# Fitting a nanobody to a response regulator receiver domain

How do you cover a greasy patch of protein when charged side chains lie right beside it? Nonpolar groups benefit from burial, while charges need water or a polar partner. This was the problem posed by a site on a response regulator receiver domain-containing protein from Sphingomonadaceae.

Target sequence: MPDARSPCAPRQLLLIEDDAKVRRSLHLLLQSEGYEVRSFAGVRALLAEAGARAAPYLVTDYRLSDGDGIGVLETLRGGGWQGRAVLITGFATDMLRQAATKCGFHCIVEKPFRNHELLHALAG

Starting nanobody: EVQLVESGGGLVQPGRSLTLSCAASGFTSRPNLMGWYRQAPGKQRELVAAILGGFASYADSVKGRFTISRDNAKNSIYLQMNSLRPEDTALYYCAAVDIPRRKLYWGQGTQVTVSS

Folding the sequences together gives this model.
């Protein structure tokens, strides 16, 4: 077989997390797994980013200083975004899981989580 | 103090409609995620419908028959229940999620009985 780096579409990933320490840690984790990560502290910064609609992945915290992760996904989908979205939350309930799934999130990952939980949510 | 107060329950015949209301008060900020649960005698409580912002979702058993809605000016949510069936008989609870405080609030419930 040719090497595992055969030409493919980029694994671009949008990461939204307002806590700088958590954002940095998640950025490095996802980068080490082969994602091309663009990270943002908030909703406005993400929505101003040229090319955001081209990224096939979104990881967003639910609670953000200038909005929430549901609103981010609604805006992206309203603009035609078709990627895979994962929601991170500190308080998952069956009500949030049902609402987020119907809104179009592929998966919810509850804090605290192990690295493999986030990576599995993105891959599955 | 946080309160959720349901109303609109009652006894109705199969095939008829009811509208449940839930008025929320005492929150320091309006919860963005609210919904309706129900519990039939001897059964576990189940989620019926949820509204997050303006986005509504439903349990499979009620899709097409029930509609959740919200009036932000009145801090209220509603459940329009059409084509009621005997299996919809339950105590219906309003619930609200305060994610920052990691707290789920419940009302006292309103009884819906569907019987001929």
């Amino acid at each position: 077989m040719p090497d595992a780096r055969s030409p493919c579409a980029p694994r671009q990933l949008l990461l939204i997390e307002d806590d700088a320490k958590v954002r940095r840690s998640l950025h490095l984790l996802l980068q080490s797994e082969g994602y091309e990560v663009r990270s943002f502290a908030g909703v406005r910064a993400l929505l101003a980013e040229a090319g955001a609609r081209a990224a096939p992945y979104l990881v967003t915290d639910y609670r953000l200083s200038d909005g929430d992760g549901i609103g981010v996904l609604e805006t992206l989908r309203g603009g035609g975004w078709q990627g895979r979205a994962v929601l991170i939350t500190g308080f998952a309930t069956d009500m949030l899981r049902q609402a987020a799934t119907k809104c179009g999130f592929h998966c919810i990952v509850e804090k605290p989580f192990r690295n493999h939980e986030l990576l599995h949510a993105l891959a599955g | 103090e946080v309160q959720l107060v349901e109303s609109g329950g009652g006894l109705v015949q199969p095939g008829r409609s009811l509208t449940l209301s839930c008025a929320a008060s005492g929150f320091t900020s309006r919860p963005n995620l609210m919904g309706w649960y129900r519990q039939a005698p001897g059964k576990q409580r189940e989620l019926v419908a949820a509204i997050l912002g303006g986005f509504a979702s439903y349990a499979d058993s009620v899709k097409g028959r029930f509609t959740i809605s919200r009036d932000n000016a009145k801090n209220s949510i509603y459940l329009q229940m059409n084509s009621l069936r005997p299996e919809d008989t339950a105590l219906y609870y309003c619930a609200a999620v305060d994610i920052p405080r990691r707290k789920l609030y419940w009302g006292q419930g309103t009884q819906v009985t569907v019987s001929s």

Numbering runs sequentially along each chain, without an antibody scheme. Every structure here was predicted, and every outcome was computed from those structures rather than measured. Each trial modified the best design so far, the parent.

## CDR3 and the nearby nanobody surface

We begin with I99F in the binder's CDR3, which raised predicted affinity. Isoleucine had rested against target Y62, whereas phenylalanine also reached target F91 and L96. A broad ring probably spanned this nonpolar cluster more fully. The backbone of binder S57 also gained a hydrogen bond to target Q98, and this design became the parent.

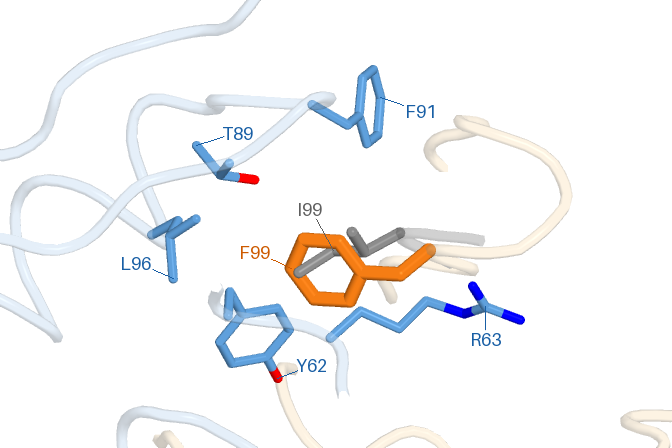
I99F beside target Y62, F91 and L96, with the old side chain gray, the new one orange and target residues blue. The close-ups each come from a single predicted structure, whose polar contacts are dashed; the discussion ignores those that don't recur across predictions.

Trial 2 paired G35A in CDR1 with Y58L in CDR2, and ranked far worse. In the parent, these positions had only grazed target M95 and Q98, respectively. The variant could not be placed reliably on the target, so no contacts explained the drop. Neither replacement was kept.

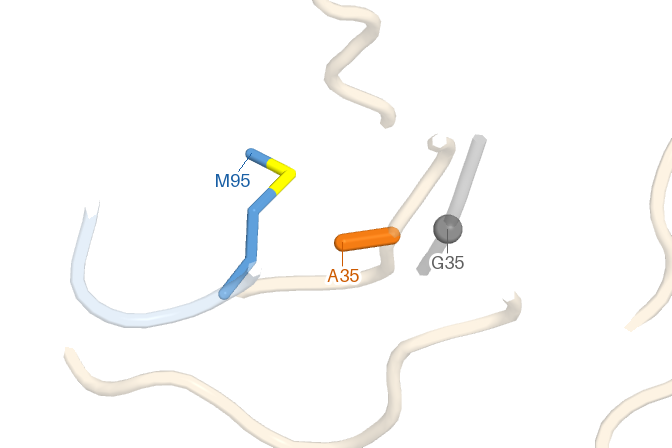
G35A with target M95.

With A59L in CDR2 and F99S, trial 3 had lower predicted affinity. Binder position 59 hardly met target Q98 in either form. Serine, however, only brushed target Y62, R63 and F91, where phenylalanine had pressed against Y62, F91 and L96. Losing the ring was the likelier cause, though the pairing left that unproven. The parent stayed.

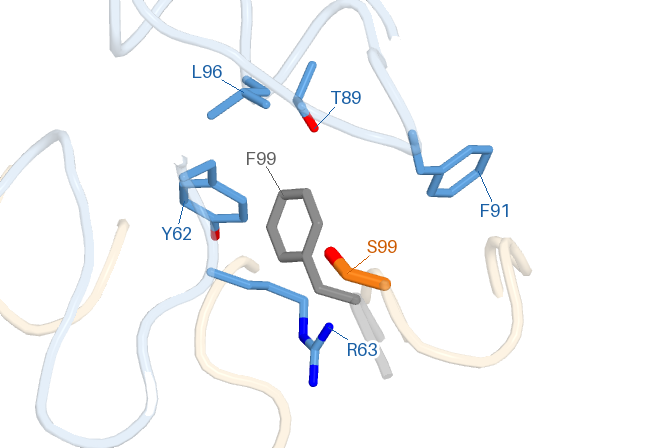
F99S among target Y62, R63, F91 and L96.

Trial 4 reversed a CDR3 charge with R102E, and the ranking hardly moved. Both side chains lay against target F91, but only arginine hydrogen-bonded to the backbone of target G90. Meanwhile, binder N32 gained a hydrogen bond to target Y62, and binder F99 traded target F91 for R63. These shifts may have cancelled out, and the replacement was dropped.

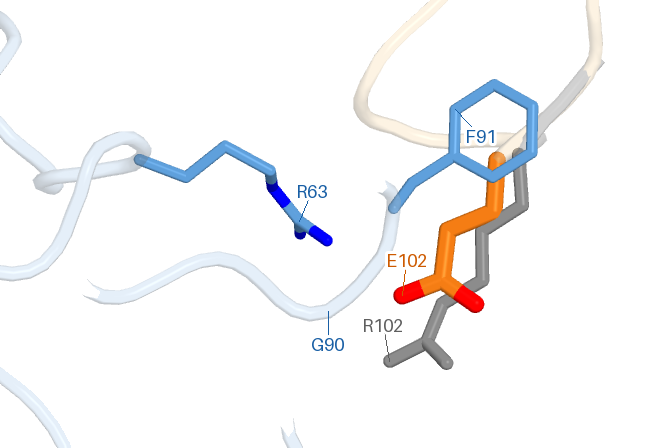
R102E near target R63, G90 and F91.

Trial 5 combined G35D with F99I, and predicted affinity was far lower. Binder G35 had skimmed target M95 and binder F99 had covered the nonpolar cluster, but now no dependable complex emerged. Both variants with a side chain at position 35 had ended this way, hinting at little room there, although each carried a second replacement. The parent was retained.

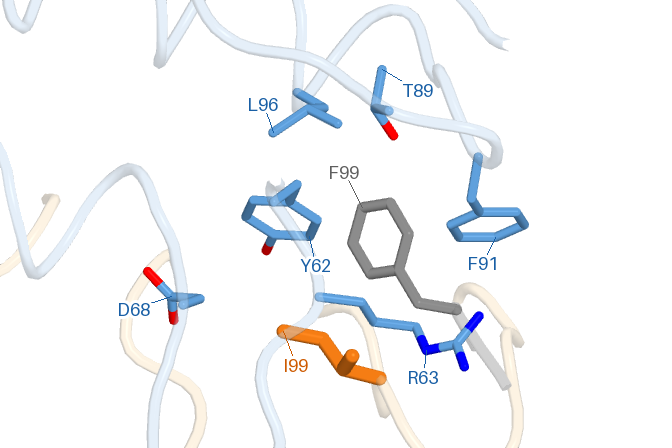
F99I with target Y62, R63, F91 and L96.

## CDR2 and the target's acidic residues

Trial 6 introduced G53R in CDR2 and L104Q in CDR3, and ranked better. Glycine had made no consistent contact, while arginine formed salt bridges with target D68 and E74 and leaned on I70. Glutamine settled against target M95, which leucine had scarcely reached. Binder F99 also gained target R63, while binder L52 lost target Y62. Charge pairing was a plausible explanation, but neither replacement was tested alone. Both were carried forward.

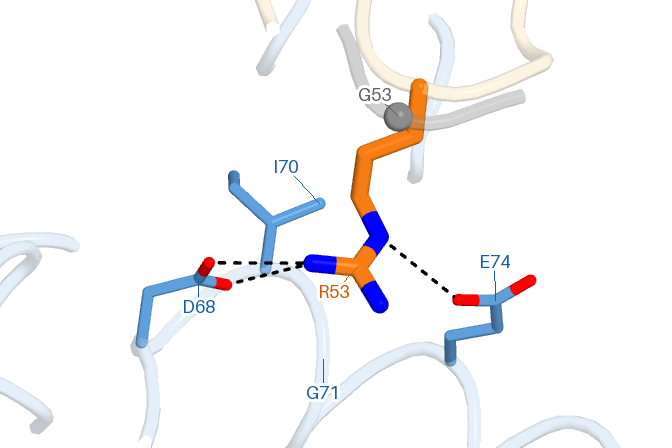
G53R beside target D68, I70 and E74.

In trial 7, F55Y in CDR2 together with F99H left predicted affinity about level. Tyrosine kept the contacts with target E74 and C103 and added a hydrogen bond to E74. Histidine held target Y62 and R63 but gave up F91 and L96, and binder S57 lost contact with target K102. A polar gain may have offset a nonpolar loss, or histidine's ring may have been an adequate substitute. Neither was adopted.

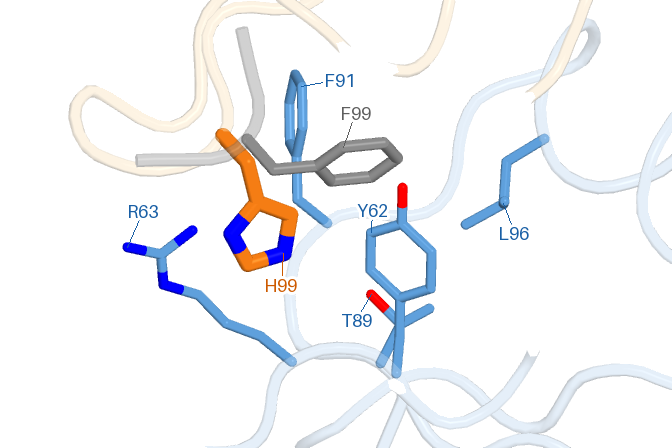
F99H among target Y62, R63, F91 and L96.

Trial 8 made one CDR2 replacement, L52H, and predicted affinity was higher. Leucine had touched target I70 and A99. Histidine kept I70 and lay against target Y62, forming a hydrogen bond with it. Binder F55 gained target K102, while binder R53 lost target I70 and its salt bridge to E74. A polar ring seemed to suit the tyrosine well enough to outweigh those losses, and H52 joined the parent.

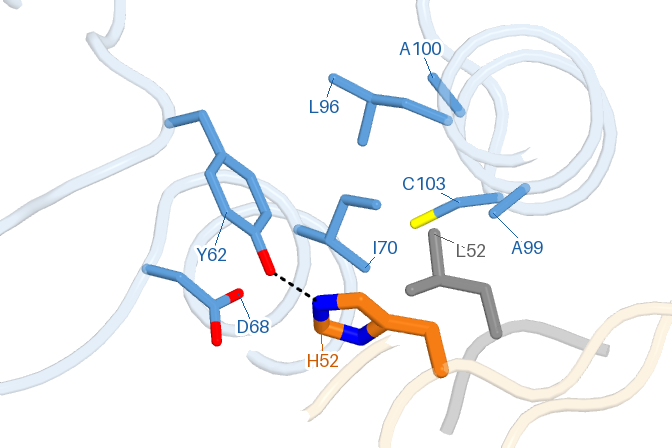
L52H near target Y62, I70 and A99.

## CDR3 around target F91

Trial 9, V97A with R102E, ranked about the same. Binder V97 had contacted target F91 and T93, whereas alanine only skirted F91 and M95. Glutamate stayed against target F91, and binder A95 picked up target M95. This part of CDR3 appeared tolerant, but the parent was unchanged.

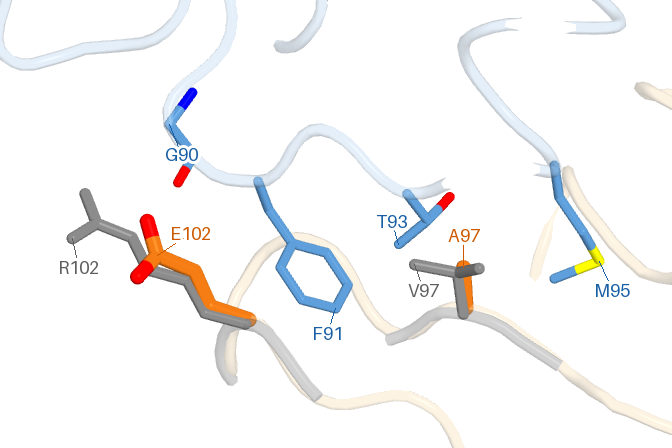
V97A and R102E with target F91, T93 and M95.

F99I on its own, in trial 10, lowered predicted affinity. Here isoleucine retained target Y62, F91 and L96 but lost R63. Target M95 exchanged binder Q104 for V97, and binder R102 gained a hydrogen bond to the backbone of target G90. Simply reaching the cluster was apparently not enough, and a flat ring may have fitted it better than a branched chain. F99 stayed.

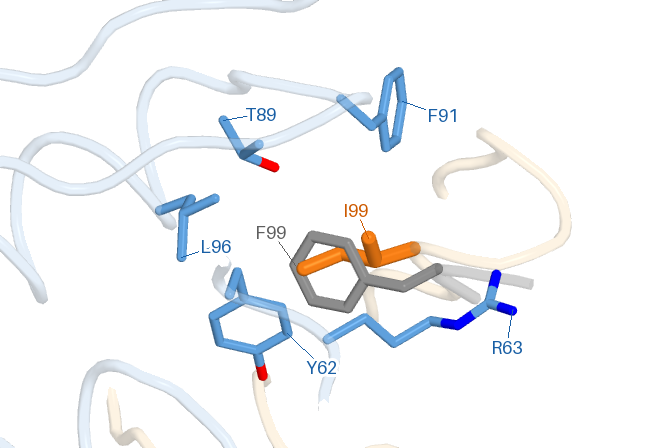
F99I beside target Y62, R63, F91 and L96.

Trial 11 tried K103Y in CDR3, with essentially no change in rank. Lysine and tyrosine both made only glancing contact with target F91, so the added ring probably had little to work with. It was not kept.

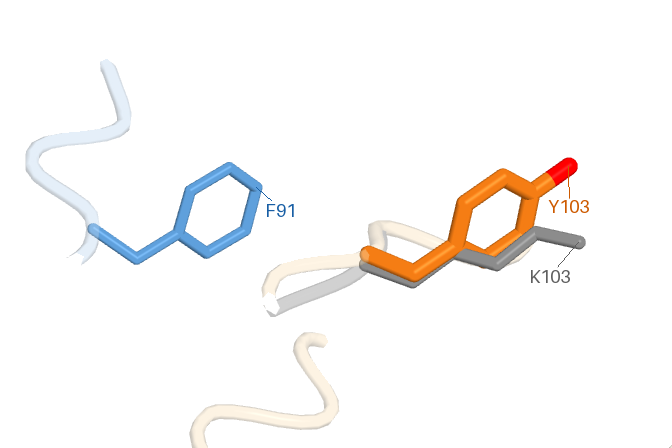
K103Y with target F91.

## Where CDR2 and CDR3 meet the target

Trial 12 joined H52L to R102E and ranked worse. Leucine returned to target I70 and A99, giving up the hydrogen bond to Y62, while glutamate remained on target F91. Binder R53 recovered target I70 and E74, binder A95 gained target M95, and binder F55 lost target K102. The restored salt bridge to E74 evidently did not compensate, and the parent stood.

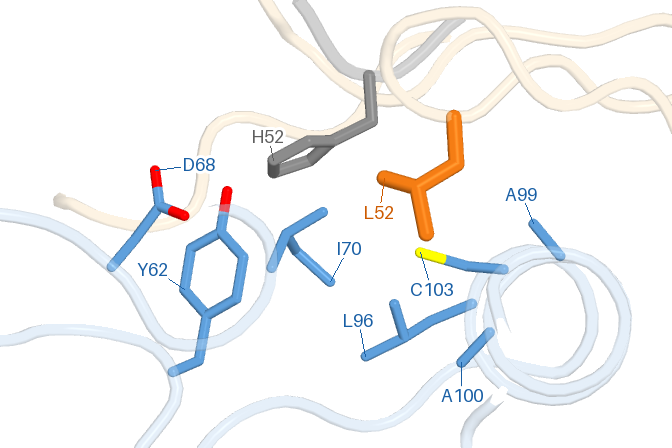
H52L near target Y62, I70 and A99.

R102E alone, in trial 13, left predicted affinity much as it was. Either side chain rested on target F91, presumably through its carbon stem, which would explain the indifference to charge. This pointed to H52L as the cause of the preceding drop. The parent kept its arginine.

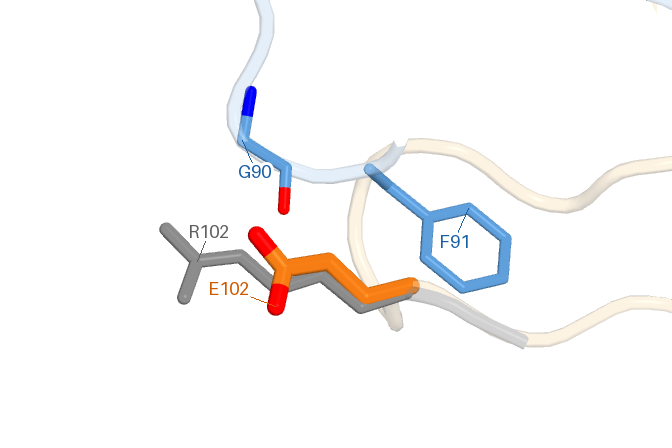
R102E beside target G90 and F91.

Trial 14 combined F55S in CDR2 with P100E in CDR3, and predicted affinity rose. Phenylalanine had lain against target E74, K102 and C103, while serine hardly reached E74. Glutamate contacted target R63 as proline had, with no salt bridge despite the opposite charges. Removing a greasy ring from charged neighbours might have helped, but the contacts did not explain the gain. Both replacements entered the parent.

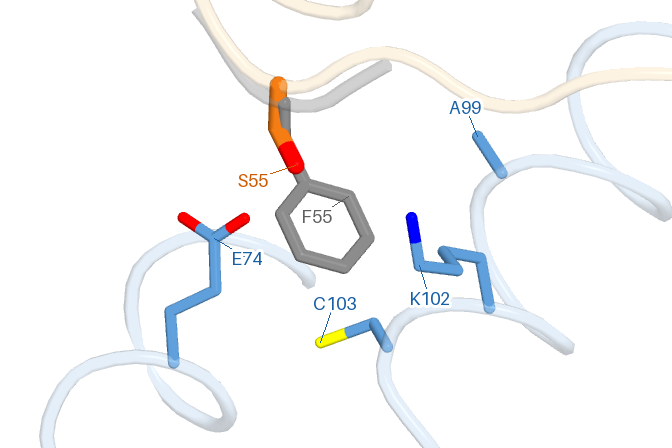
F55S with target E74, K102 and C103.

F99V, in trial 15, ranked worse. Valine kept target Y62 and R63 but fell short of F91 and L96, again suggesting that this position needed a large, flat side chain. Phenylalanine remained.

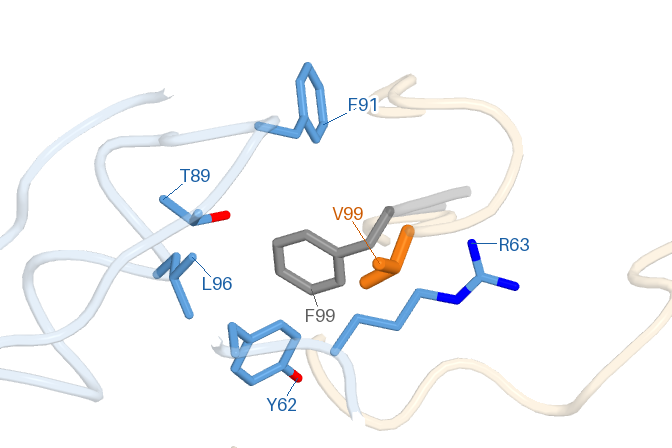
F99V among target Y62, R63, F91 and L96.

Trial 16 made the replacement E100P, and predicted affinity held about steady. Both residues sat against target R63, so the negative charge seemed dispensable, making F55S the likelier source of the gain in trial 14. The parent retained E100.

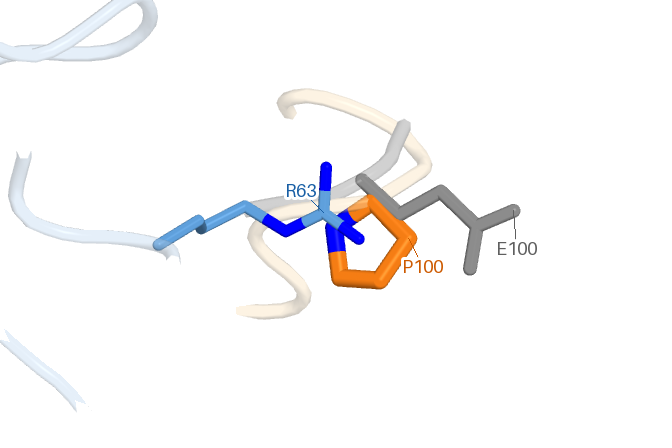
E100P beside target R63.

## The whole interface

The best design came from trial 14 and carried L52H, G53R, F55S, I99F, P100E and L104Q. It ranked far better than the start, and its interface was predicted with confidence.

Final nanobody: EVQLVESGGGLVQPGRSLTLSCAASGFTSRPNLMGWYRQAPGKQRELVAAIHRGSASYADSVKGRFTISRDNAKNSIYLQMNSLRPEDTALYYCAAVDFERRKQYWGQGTQVTVSS

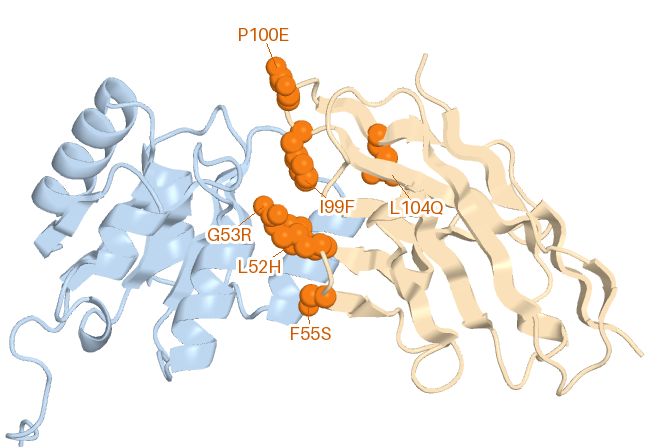
The final complex, with the target pale blue, the binder pale orange and side chains that differ from the start as orange spheres.

So what did this target want? The predictions favored phenylalanine at binder position 99, spanning target Y62, R63, F91 and L96, and histidine at binder position 52, hydrogen-bonded to target Y62. They also favored binder R53 facing target D68 and binder Q104 against target M95, though only tested as a pair, and probably a small polar serine at binder position 55.

Other contacts were present at both start and finish but never tested. Binder L33, Y37, L47 and A50 surrounded target M95, while binder Y37 and S57 hydrogen-bonded to target D94 and Q98, respectively. Binder positions 97, 100, 102 and 103 tolerated the alternatives tried.

In the binder, the predictions argued against small or branched side chains at 99 and leucine at 52. With less certainty about which replacement was responsible, they also favored leaving G35 and Y58 alone.